# Editing a minibinder against a halobacterial DUF2188 protein

The target is a DUF2188 domain-containing protein from Halobacteria, or one domain of it: MDWTHEERDDGAVWSRSDRNAFVRLRHTADDRWAVTLDRLEQAPDGETYRHETFEEREAAERQAEEWRSA

The starting minibinder is: SEELREFLQARQPIILEALDLTEDKFGITDGEELRILKKLMMLVVRMAFESGNYEIPSVEEAKEKYGDAFEKWYGKLSEEQREAFRELVKKLQ

Structure prediction before any mutation:
């Protein structure tokens, strides 16, 4: 499935075309970068919520890409 | 059902924003703890859908109605995490 990208002031959001999965990149209050994978319970590939933090935005973006490719 | 899916999808951005605020305000960064909070939020949203008027219930109403199903997840929370959950529910209302 395809993903659409929206840039935000504090990060970015990728939304899967079926609207059942989201990957979010966010600059956190403690000056790190959080990335989340969130799939709804009805998603055909199953529910999940995963959260990782990184010191650098580039590392977080690599994680986001890996989750969108899985 | 298709209606339930659409209802949940419409609320997911709000739930995700609330989880972000929980991370920043309460310092809850553990993925499994955040996942438990998300599951509880989704249960509350399902309860609103099932009510027919789409009103988000209180934590107390959800606990009373779902009993063991709600307590399965809520019982895993510390008191600080329960406070965070109450704040999240308010964000949906």
């Amino acid at each position: 499935m395809d993903w659409t990208h929206e840039e935000r002031d504090d990060g970015a959001v990728w939304s899967r075309s079926d609207r059942n999965a989201f990957v979010r990149l966010r600059h956190t209050a403690d000056d790190r970068w959080a990335v989340t994978l969130d799939r709804l319970e009805q998603a055909p590939d199953g529910e999940t919520y995963r959260h990782e933090t990184f010191e650098e935005r580039e590392a977080a973006e690599r994680q986001a890409e890996e989750w969108r490719s899985a | 059902s298709e209606e339930l899916r659409e209802f949940l999808q419409a609320r997911q951005p709000i739930i995700l924003e609330a989880l972000d605020l929980t991370e920043d305000k309460f310092g809850i960064t553990d993925g499994e703890e955040l996942r438990i909070l998300k599951k509880l939020m989704m249960l509350v949203v399902r309860m609103a859908f099932e009510s027919g008027n789409y009103e988000i219930p209180s934590v107390e109403e959800a606990k009373e109605k779902y009993g063991d199903a709600f307590e399965k997840w809520y019982g895993k929370l510390s008191e600080e995490q329960r406070e965070a959950f109450r704040e999240l529910v308010k964000k949906l209302q």

No binder here has been made or tested; all structures and binding effects are computed predictions.

## 1. Positions 9, 12 and 38

The first mutant has glutamate in place of Gln9, valine in place of Gln12 and histidine in place of Lys38. Gln9 hydrogen-bonds to the target's Asp18–Asn20 loop, while the other two engage target Asp38.

Taken together, the edits appear to disfavor predicted binding. No reliable pose emerges, perhaps because both partners of target Asp38 change. The starting design remains the current lead, and only edits that improve on the lead are kept.

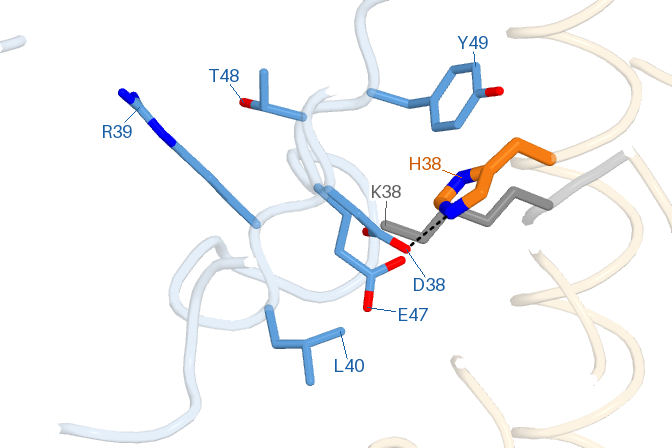
Histidine in place of Lys38 near target Asp38 and Tyr49, with the old side chain gray, the new one orange and target residues blue. Dashes in these pictures mark polar contacts in a single prediction; some don't hold up in repeat predictions, and the text doesn't count them.

## 2. Positions 5, 16 and 38

Next come leucine in place of Arg5, methionine in place of Leu16 and arginine in place of Lys38. The old residues rest, respectively, on target Gln42; on target Phe22, Arg24 and Asp38; and on target Asp38 and Tyr49.

This mutant far outperforms the current lead in predicted binding, and all three edits carry forward. Leu5 and Met16 keep the same packing partners. Arg38 forms salt bridges with target Asp38 and Glu47 and hydrogen-bonds to the backbone of target Arg39, plausibly because its broad guanidinium group reaches more partners than lysine can. Binder Glu17 also gains a salt bridge to target Arg8. This mutant alone cannot divide the credit.

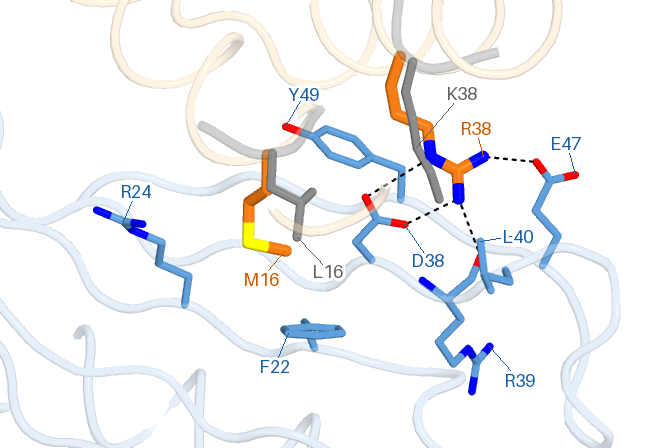
Arginine in place of Lys38 and methionine in place of Leu16, with target Phe22, Asp38 and Glu47.

## 3. Position 5

Arginine returns in place of Leu5, which lies against target Gln42. Predicted binding under this edit is greatly impaired. Arg5 only grazes target Asn20 and Leu40, and the binder loses both salt bridges to target Glu47. Leucine therefore matters in itself, possibly by helping to seat the first helix.

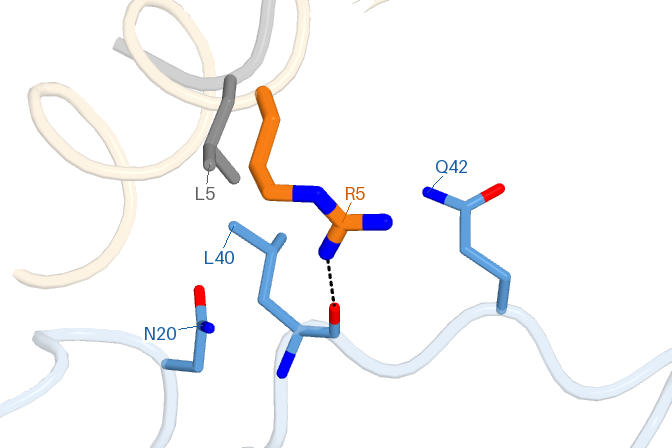
Arginine in place of Leu5, with target Asn20, Leu40 and Gln42.

## 4. Position 12

Histidine goes in place of Gln12, which sits against target Phe22 and Leu40 and hydrogen-bonds to both side chain and backbone of target Asp38.

Taken on its own, the edit appears to strongly disfavor modelled binding. His12 keeps the packing and the side-chain bond but loses the backbone bond, and several distant contacts disappear. A rigid ring probably cannot match the geometry of glutamine's amide.

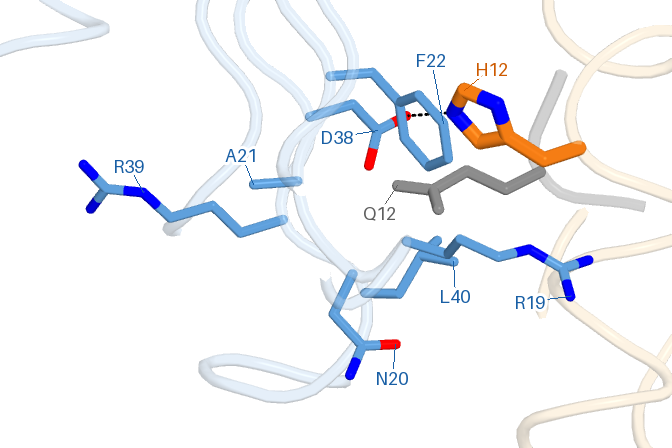
Histidine in place of Gln12, with target Phe22, Asp38 and Leu40.

## 5. Position 20

Serine goes in place of Asp20, a first-helix residue that pairs with target Arg24 and Arg26. The mutant outperforms the current lead in predicted binding, so Ser20 carries forward.

Serine gives up both salt bridges, keeps the packing and backbone bond to target Arg26, and adds a hydroxyl hydrogen bond to it. With binder Glu23 and Asp24 already pairing with that arginine, a small neutral group may relieve the crowding of negative charge.

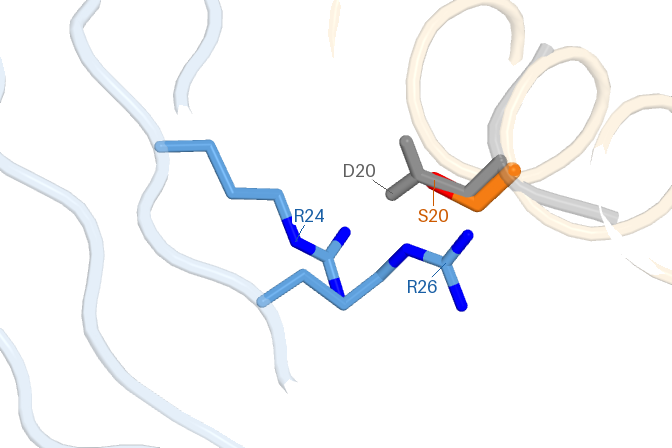
Serine in place of Asp20, with target Arg24 and Arg26.

## 6. Positions 5, 16 and 31

This mutant has arginine in place of Leu5, serine in place of Met16 and proline in place of Gly31. Leu5 touches target Gln42, Met16 covers target Phe22 and Arg24, and Gly31 brushes target Tyr49 and His51.

Predicted binding is greatly impaired. Arg5 bonds to target Asn20, Ser16 bonds to target Arg24 but leaves Phe22, and Pro31 makes little contact. Uncovering the aromatic ring may hurt, although Arg5 alone could explain the loss.

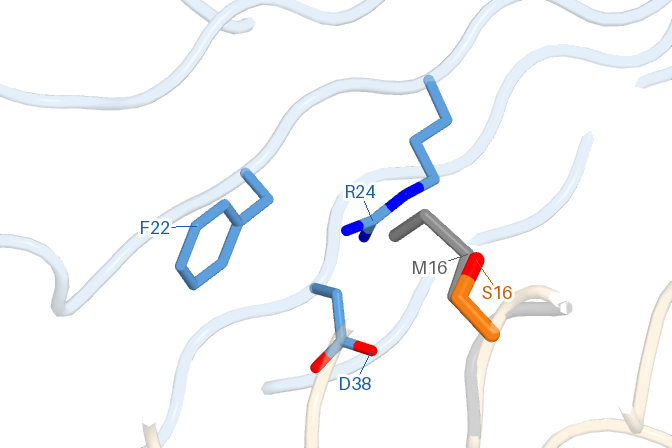
Serine in place of Met16, with target Phe22 and Arg24.

## 7. Positions 18, 39 and 43

Here we have valine in place of Ala18, arginine in place of Lys39 and lysine in place of Leu43. Only Lys39 has a steady partner, target Glu47.

Together, the edits appear to strongly disfavor computed binding. None of the new residues holds a target contact. The lost salt bridge is the only visible change, so the contacts explain little; disturbed packing within the binder is one possibility.

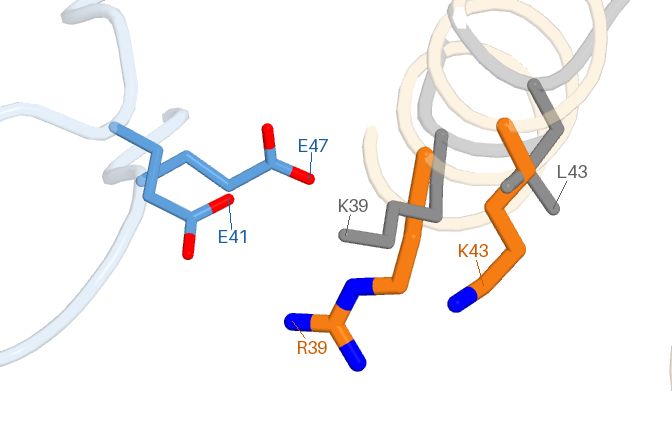
Arginine in place of Lys39 and lysine in place of Leu43, with target Glu41 and Glu47.

## 8. Positions 24, 39 and 42

The edits are phenylalanine in place of Asp24, serine in place of Lys39 and isoleucine in place of Met42. Asp24 engages target Arg26 and the Ala29 backbone, Lys39 pairs with target Glu47, and Met42 skims target Leu40.

The mutant falls far short of the current lead in predicted binding, and its placement is uncertain. One likely cost is that phenylalanine can supply neither aspartate's charge nor its hydrogen bond.

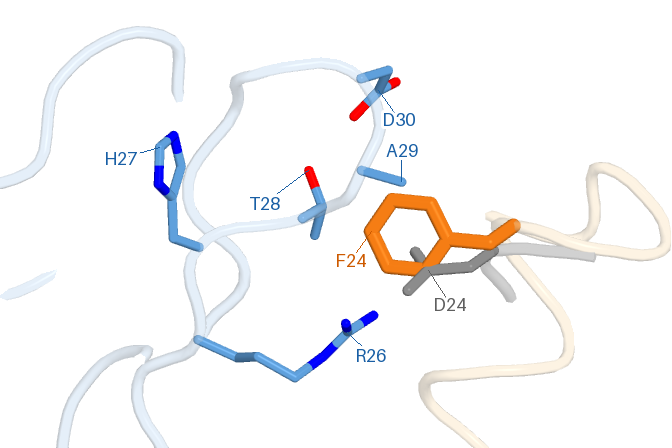
Phenylalanine in place of Asp24, overlaid on the lead's pose near target Arg26 and Ala29.

## 9. Positions 5, 23 and 39

This mutant carries proline in place of Leu5, tryptophan in place of Glu23 and arginine in place of Lys39. Glu23 links target Arg26 and His51, while Leu5 and Lys39 meet target Gln42 and Glu47.

Modelled binding is severely impaired, with no dependable pose. Proline may distort the first helix, and tryptophan cannot replace a salt bridge, but their effects are not separable here.

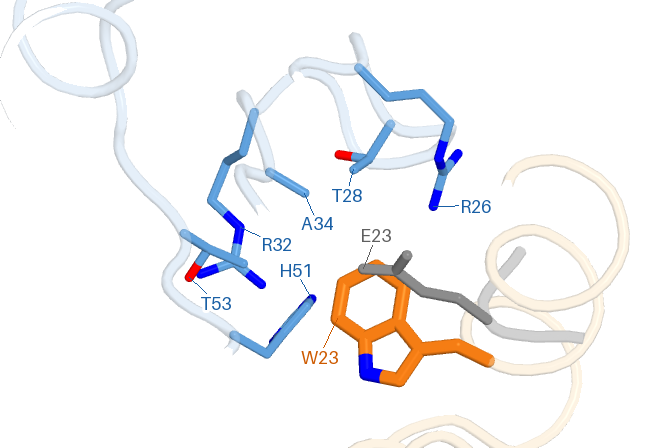
Tryptophan in place of Glu23, with target Arg26 and His51.

## 10. Position 9

Tryptophan goes in place of Gln9, which leans on target Arg19 and Leu40 and hydrogen-bonds to target Asn20.

On its own, this edit appears to strongly disfavor predicted binding. The ring also reaches target Phe22, and binder Glu6 pairs with target Arg19, but the bond to target Asn20 and both salt bridges to target Glu47 vanish. The extra bulk probably shifts the binder.

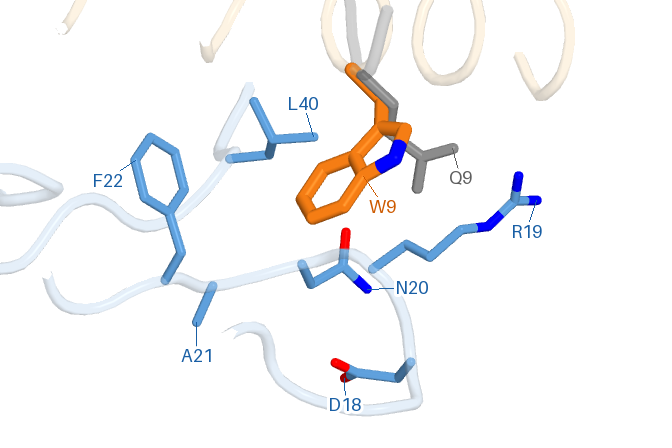
Tryptophan in place of Gln9, with target Arg19, Asn20 and Phe22.

## 11. Positions 8, 24 and 38

Now we have glutamine in place of Leu8 and isoleucine in place of both Asp24 and Arg38. Leu8 grazes target Gln42, Asp24 pairs with target Arg26, and Arg38 bridges target Asp38 and Glu47.

The mutant greatly underperforms the current lead in predicted binding and has no trustworthy pose. Removing a charged anchor from each helix is a plausible cause.

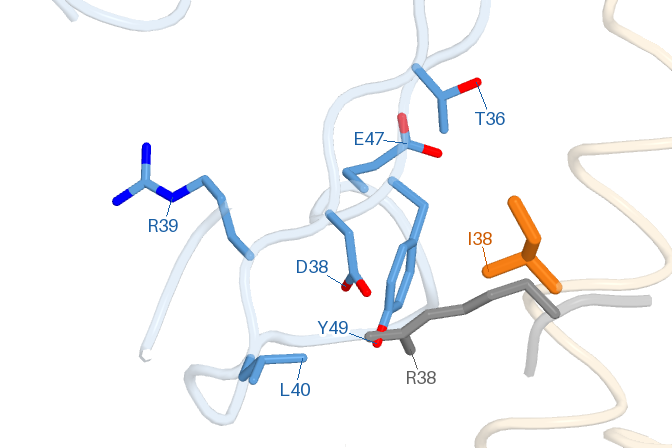
Isoleucine in place of Arg38, with target Asp38, Glu47 and Tyr49.

## 12. Positions 24, 35 and 39

The edits are methionine in place of Asp24, leucine in place of Arg35 and arginine in place of Lys39. The old residues' partners include target Arg26, Tyr49 and Glu47, respectively.

Expected binding is greatly impaired, and the new contacts cannot be read reliably. Suspicion again falls on losing Asp24, although that edit is not isolated.

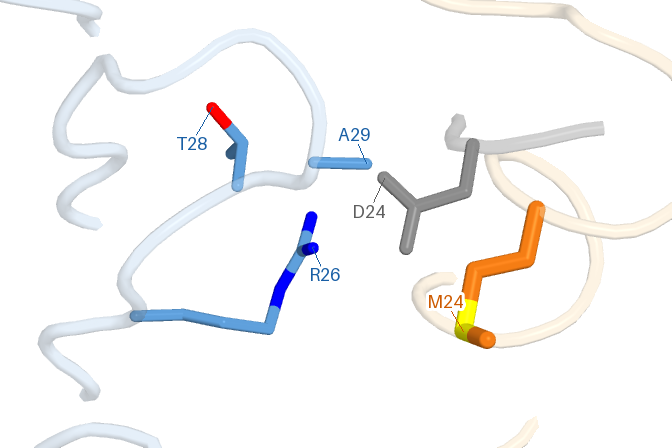
Methionine in place of Asp24, with target Arg26 and Ala29.

## 13. Position 19

Proline goes in place of Leu19, which rests on target Tyr49. Taken alone, it appears to strongly disfavor predicted binding.

Pro19 touches target His51 instead. New packing appears along the first helix, but binder Gln12 loses its bond to target Asp38, and binder Ser20 and Asp24 each lose a link to target Arg26. Proline, lacking a backbone NH, probably bends the helix.

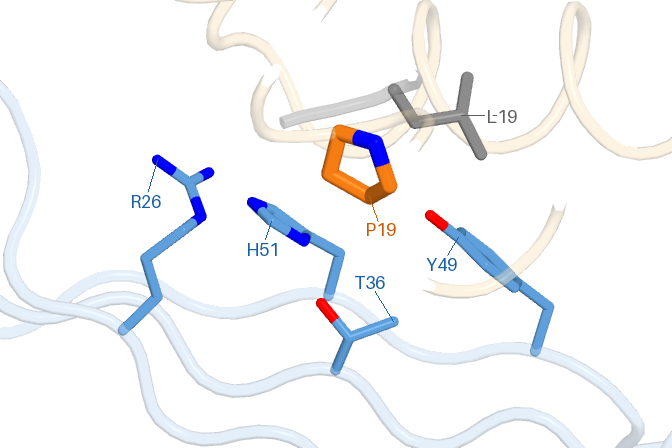
Proline in place of Leu19, with target Tyr49 and His51.

## 14. Positions 5, 9 and 20

This mutant has arginine in place of Leu5, lysine in place of Gln9 and glutamate in place of Ser20. The old residues' partners include target Gln42, Asn20 and Arg26, respectively.

It underperforms the current lead in predicted binding. Arg5 makes only glancing contact, and Lys9 keeps the bond to target Asn20 but brings positive charge near target Arg19. Glu20 trades serine's side-chain bond for a salt bridge to target Arg24. Repulsion and poorer packing may outweigh the new contacts.

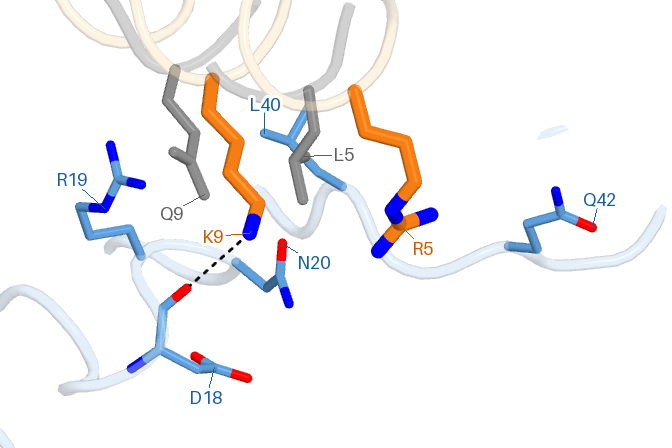
Lysine in place of Gln9 and arginine in place of Leu5, with target Arg19, Asn20 and Gln42.

## 15. Position 23

Leucine goes in place of Glu23, which forms a salt bridge with target Arg26 and a hydrogen bond with target His51. Predicted binding under this edit is greatly impaired, and no convincing pose remains. Leucine's side chain can make neither interaction, which suggests that this carboxylate is an anchor.

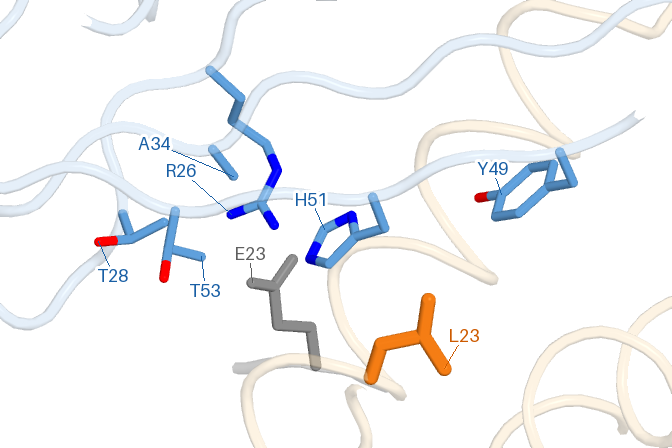
Leucine in place of Glu23, with target Arg26 and His51.

## 16. Position 39

Arginine in place of Lys39, the partner of target Glu47, now comes alone. It appears neutral for predicted binding, and the current lead keeps lysine.

Arg39 makes no lasting target contact, so this salt bridge seems dispensable, perhaps because binder Arg38 also holds target Glu47. The losses in mutants 7, 9 and 12 thus probably stem from their other edits.

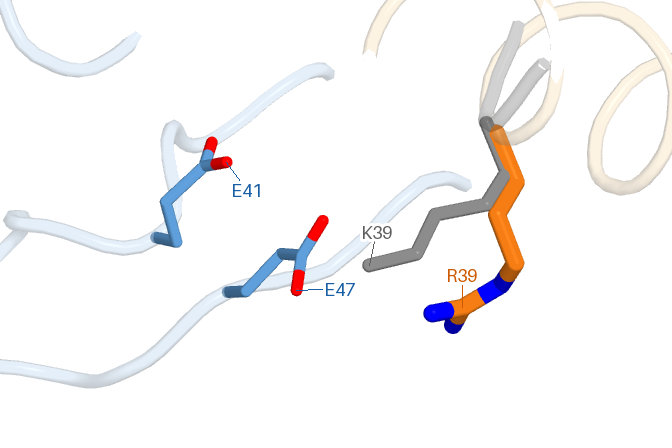
Arginine in place of Lys39, with target Glu41 and Glu47.

## 17. Position 12

Methionine goes in place of Gln12, which touches target Phe22 and Leu40 and hydrogen-bonds to target Asp38. The mutant trails the current lead by far in computed binding and cannot be placed with confidence. Methionine is similar in size but has no side-chain donor, so filling the space is apparently not enough.

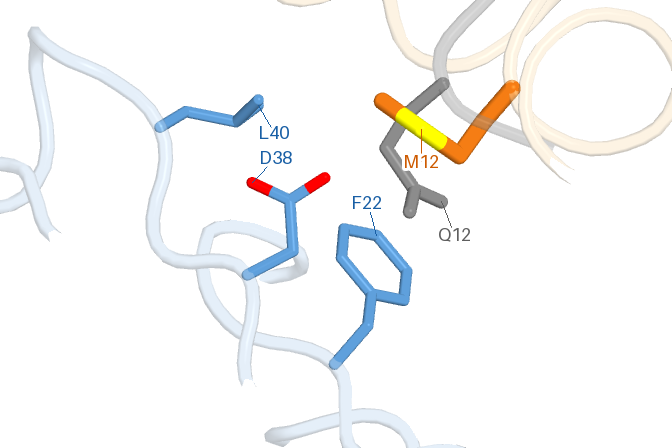
Methionine in place of Gln12, overlaid on the lead's pose near target Phe22, Asp38 and Leu40.

## 18. Positions 16, 24 and 38

The edits are glutamine in place of Met16, lysine in place of Asp24 and methionine in place of Arg38. Met16 covers target Phe22, Asp24 pairs with target Arg26, and Arg38 holds target Asp38 and Glu47.

Predicted binding is severely impaired, leaving the pose unresolved. Lys24 would probably repel target Arg26, while Met38 offers the target's acids no countercharge.

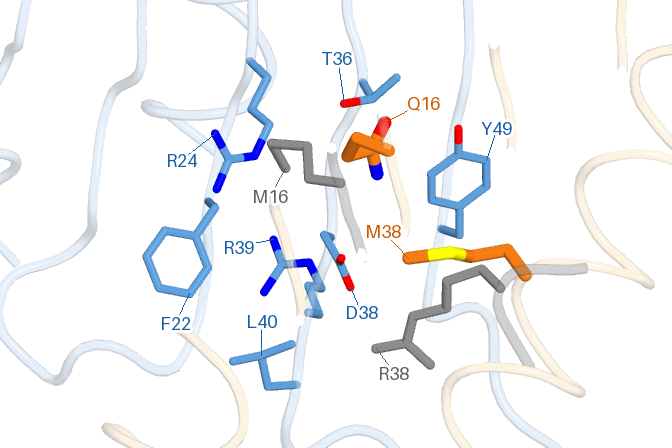
Methionine in place of Arg38 and glutamine in place of Met16, with target Phe22, Asp38 and Tyr49.

## 19. Positions 5, 16 and 38

Three starting residues return: arginine in place of Leu5, leucine in place of Met16 and lysine in place of Arg38. The outgoing residues touch target Gln42; target Phe22 and Arg24; and target Asp38, Arg39, Glu47 and Tyr49.

Together, the edits appear to disfavor predicted binding. Arg5 still meets target Gln42, but Leu16 misses target Arg24, and Lys38 reaches neither target Glu47 nor the Arg39 backbone. This thinner network likely contributes to the loss.

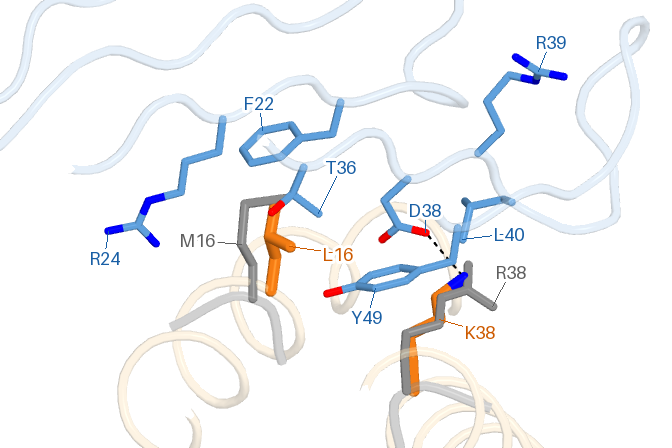
Lysine in place of Arg38 and leucine in place of Met16, with target Phe22, Arg24 and Asp38.

## What this target wants from a binder

The best design combines Leu5, Met16 and Arg38 from mutant 2 with Ser20 from mutant 5, and is predicted to bind far better than the start: SEELLEFLQARQPIIMEALSLTEDKFGITDGEELRILRKLMMLVVRMAFESGNYEIPSVEEAKEKYGDAFEKWYGKLSEEQREAFRELVKKLQ

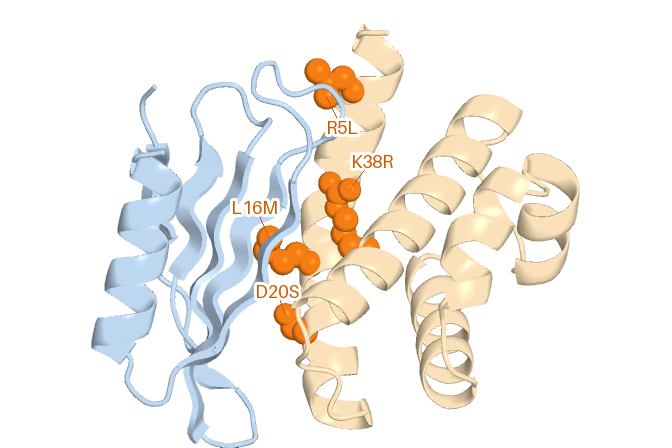
The final complex, with the target pale blue, the binder pale orange and side chains that differ from the start as orange spheres.

Along the binder's first helix, the predictions favor nonpolar packing interspersed with well-placed amides. Leu5 meets target Gln42, Met16 covers target Phe22 and Arg24, and Leu19 rests on target Tyr49, while Gln9 and Gln12 hydrogen-bond to target Asn20 and Asp38. Around target Arg26, they favor a small hydroxyl at binder position 20 and acids at 23 and 24.

On the second helix, they favor arginine at 38, spanning target Asp38 and Glu47, while position 39 accepts lysine or arginine. Support for binder Met16, Asp24 and Arg38 comes only from combined edits and is less certain.

The predictions argue against arginine at binder position 5, tryptophan and possibly lysine at 9, histidine or methionine at 12, proline at 19, and nonpolar replacements for the charges at 23 and probably at 24 and 38.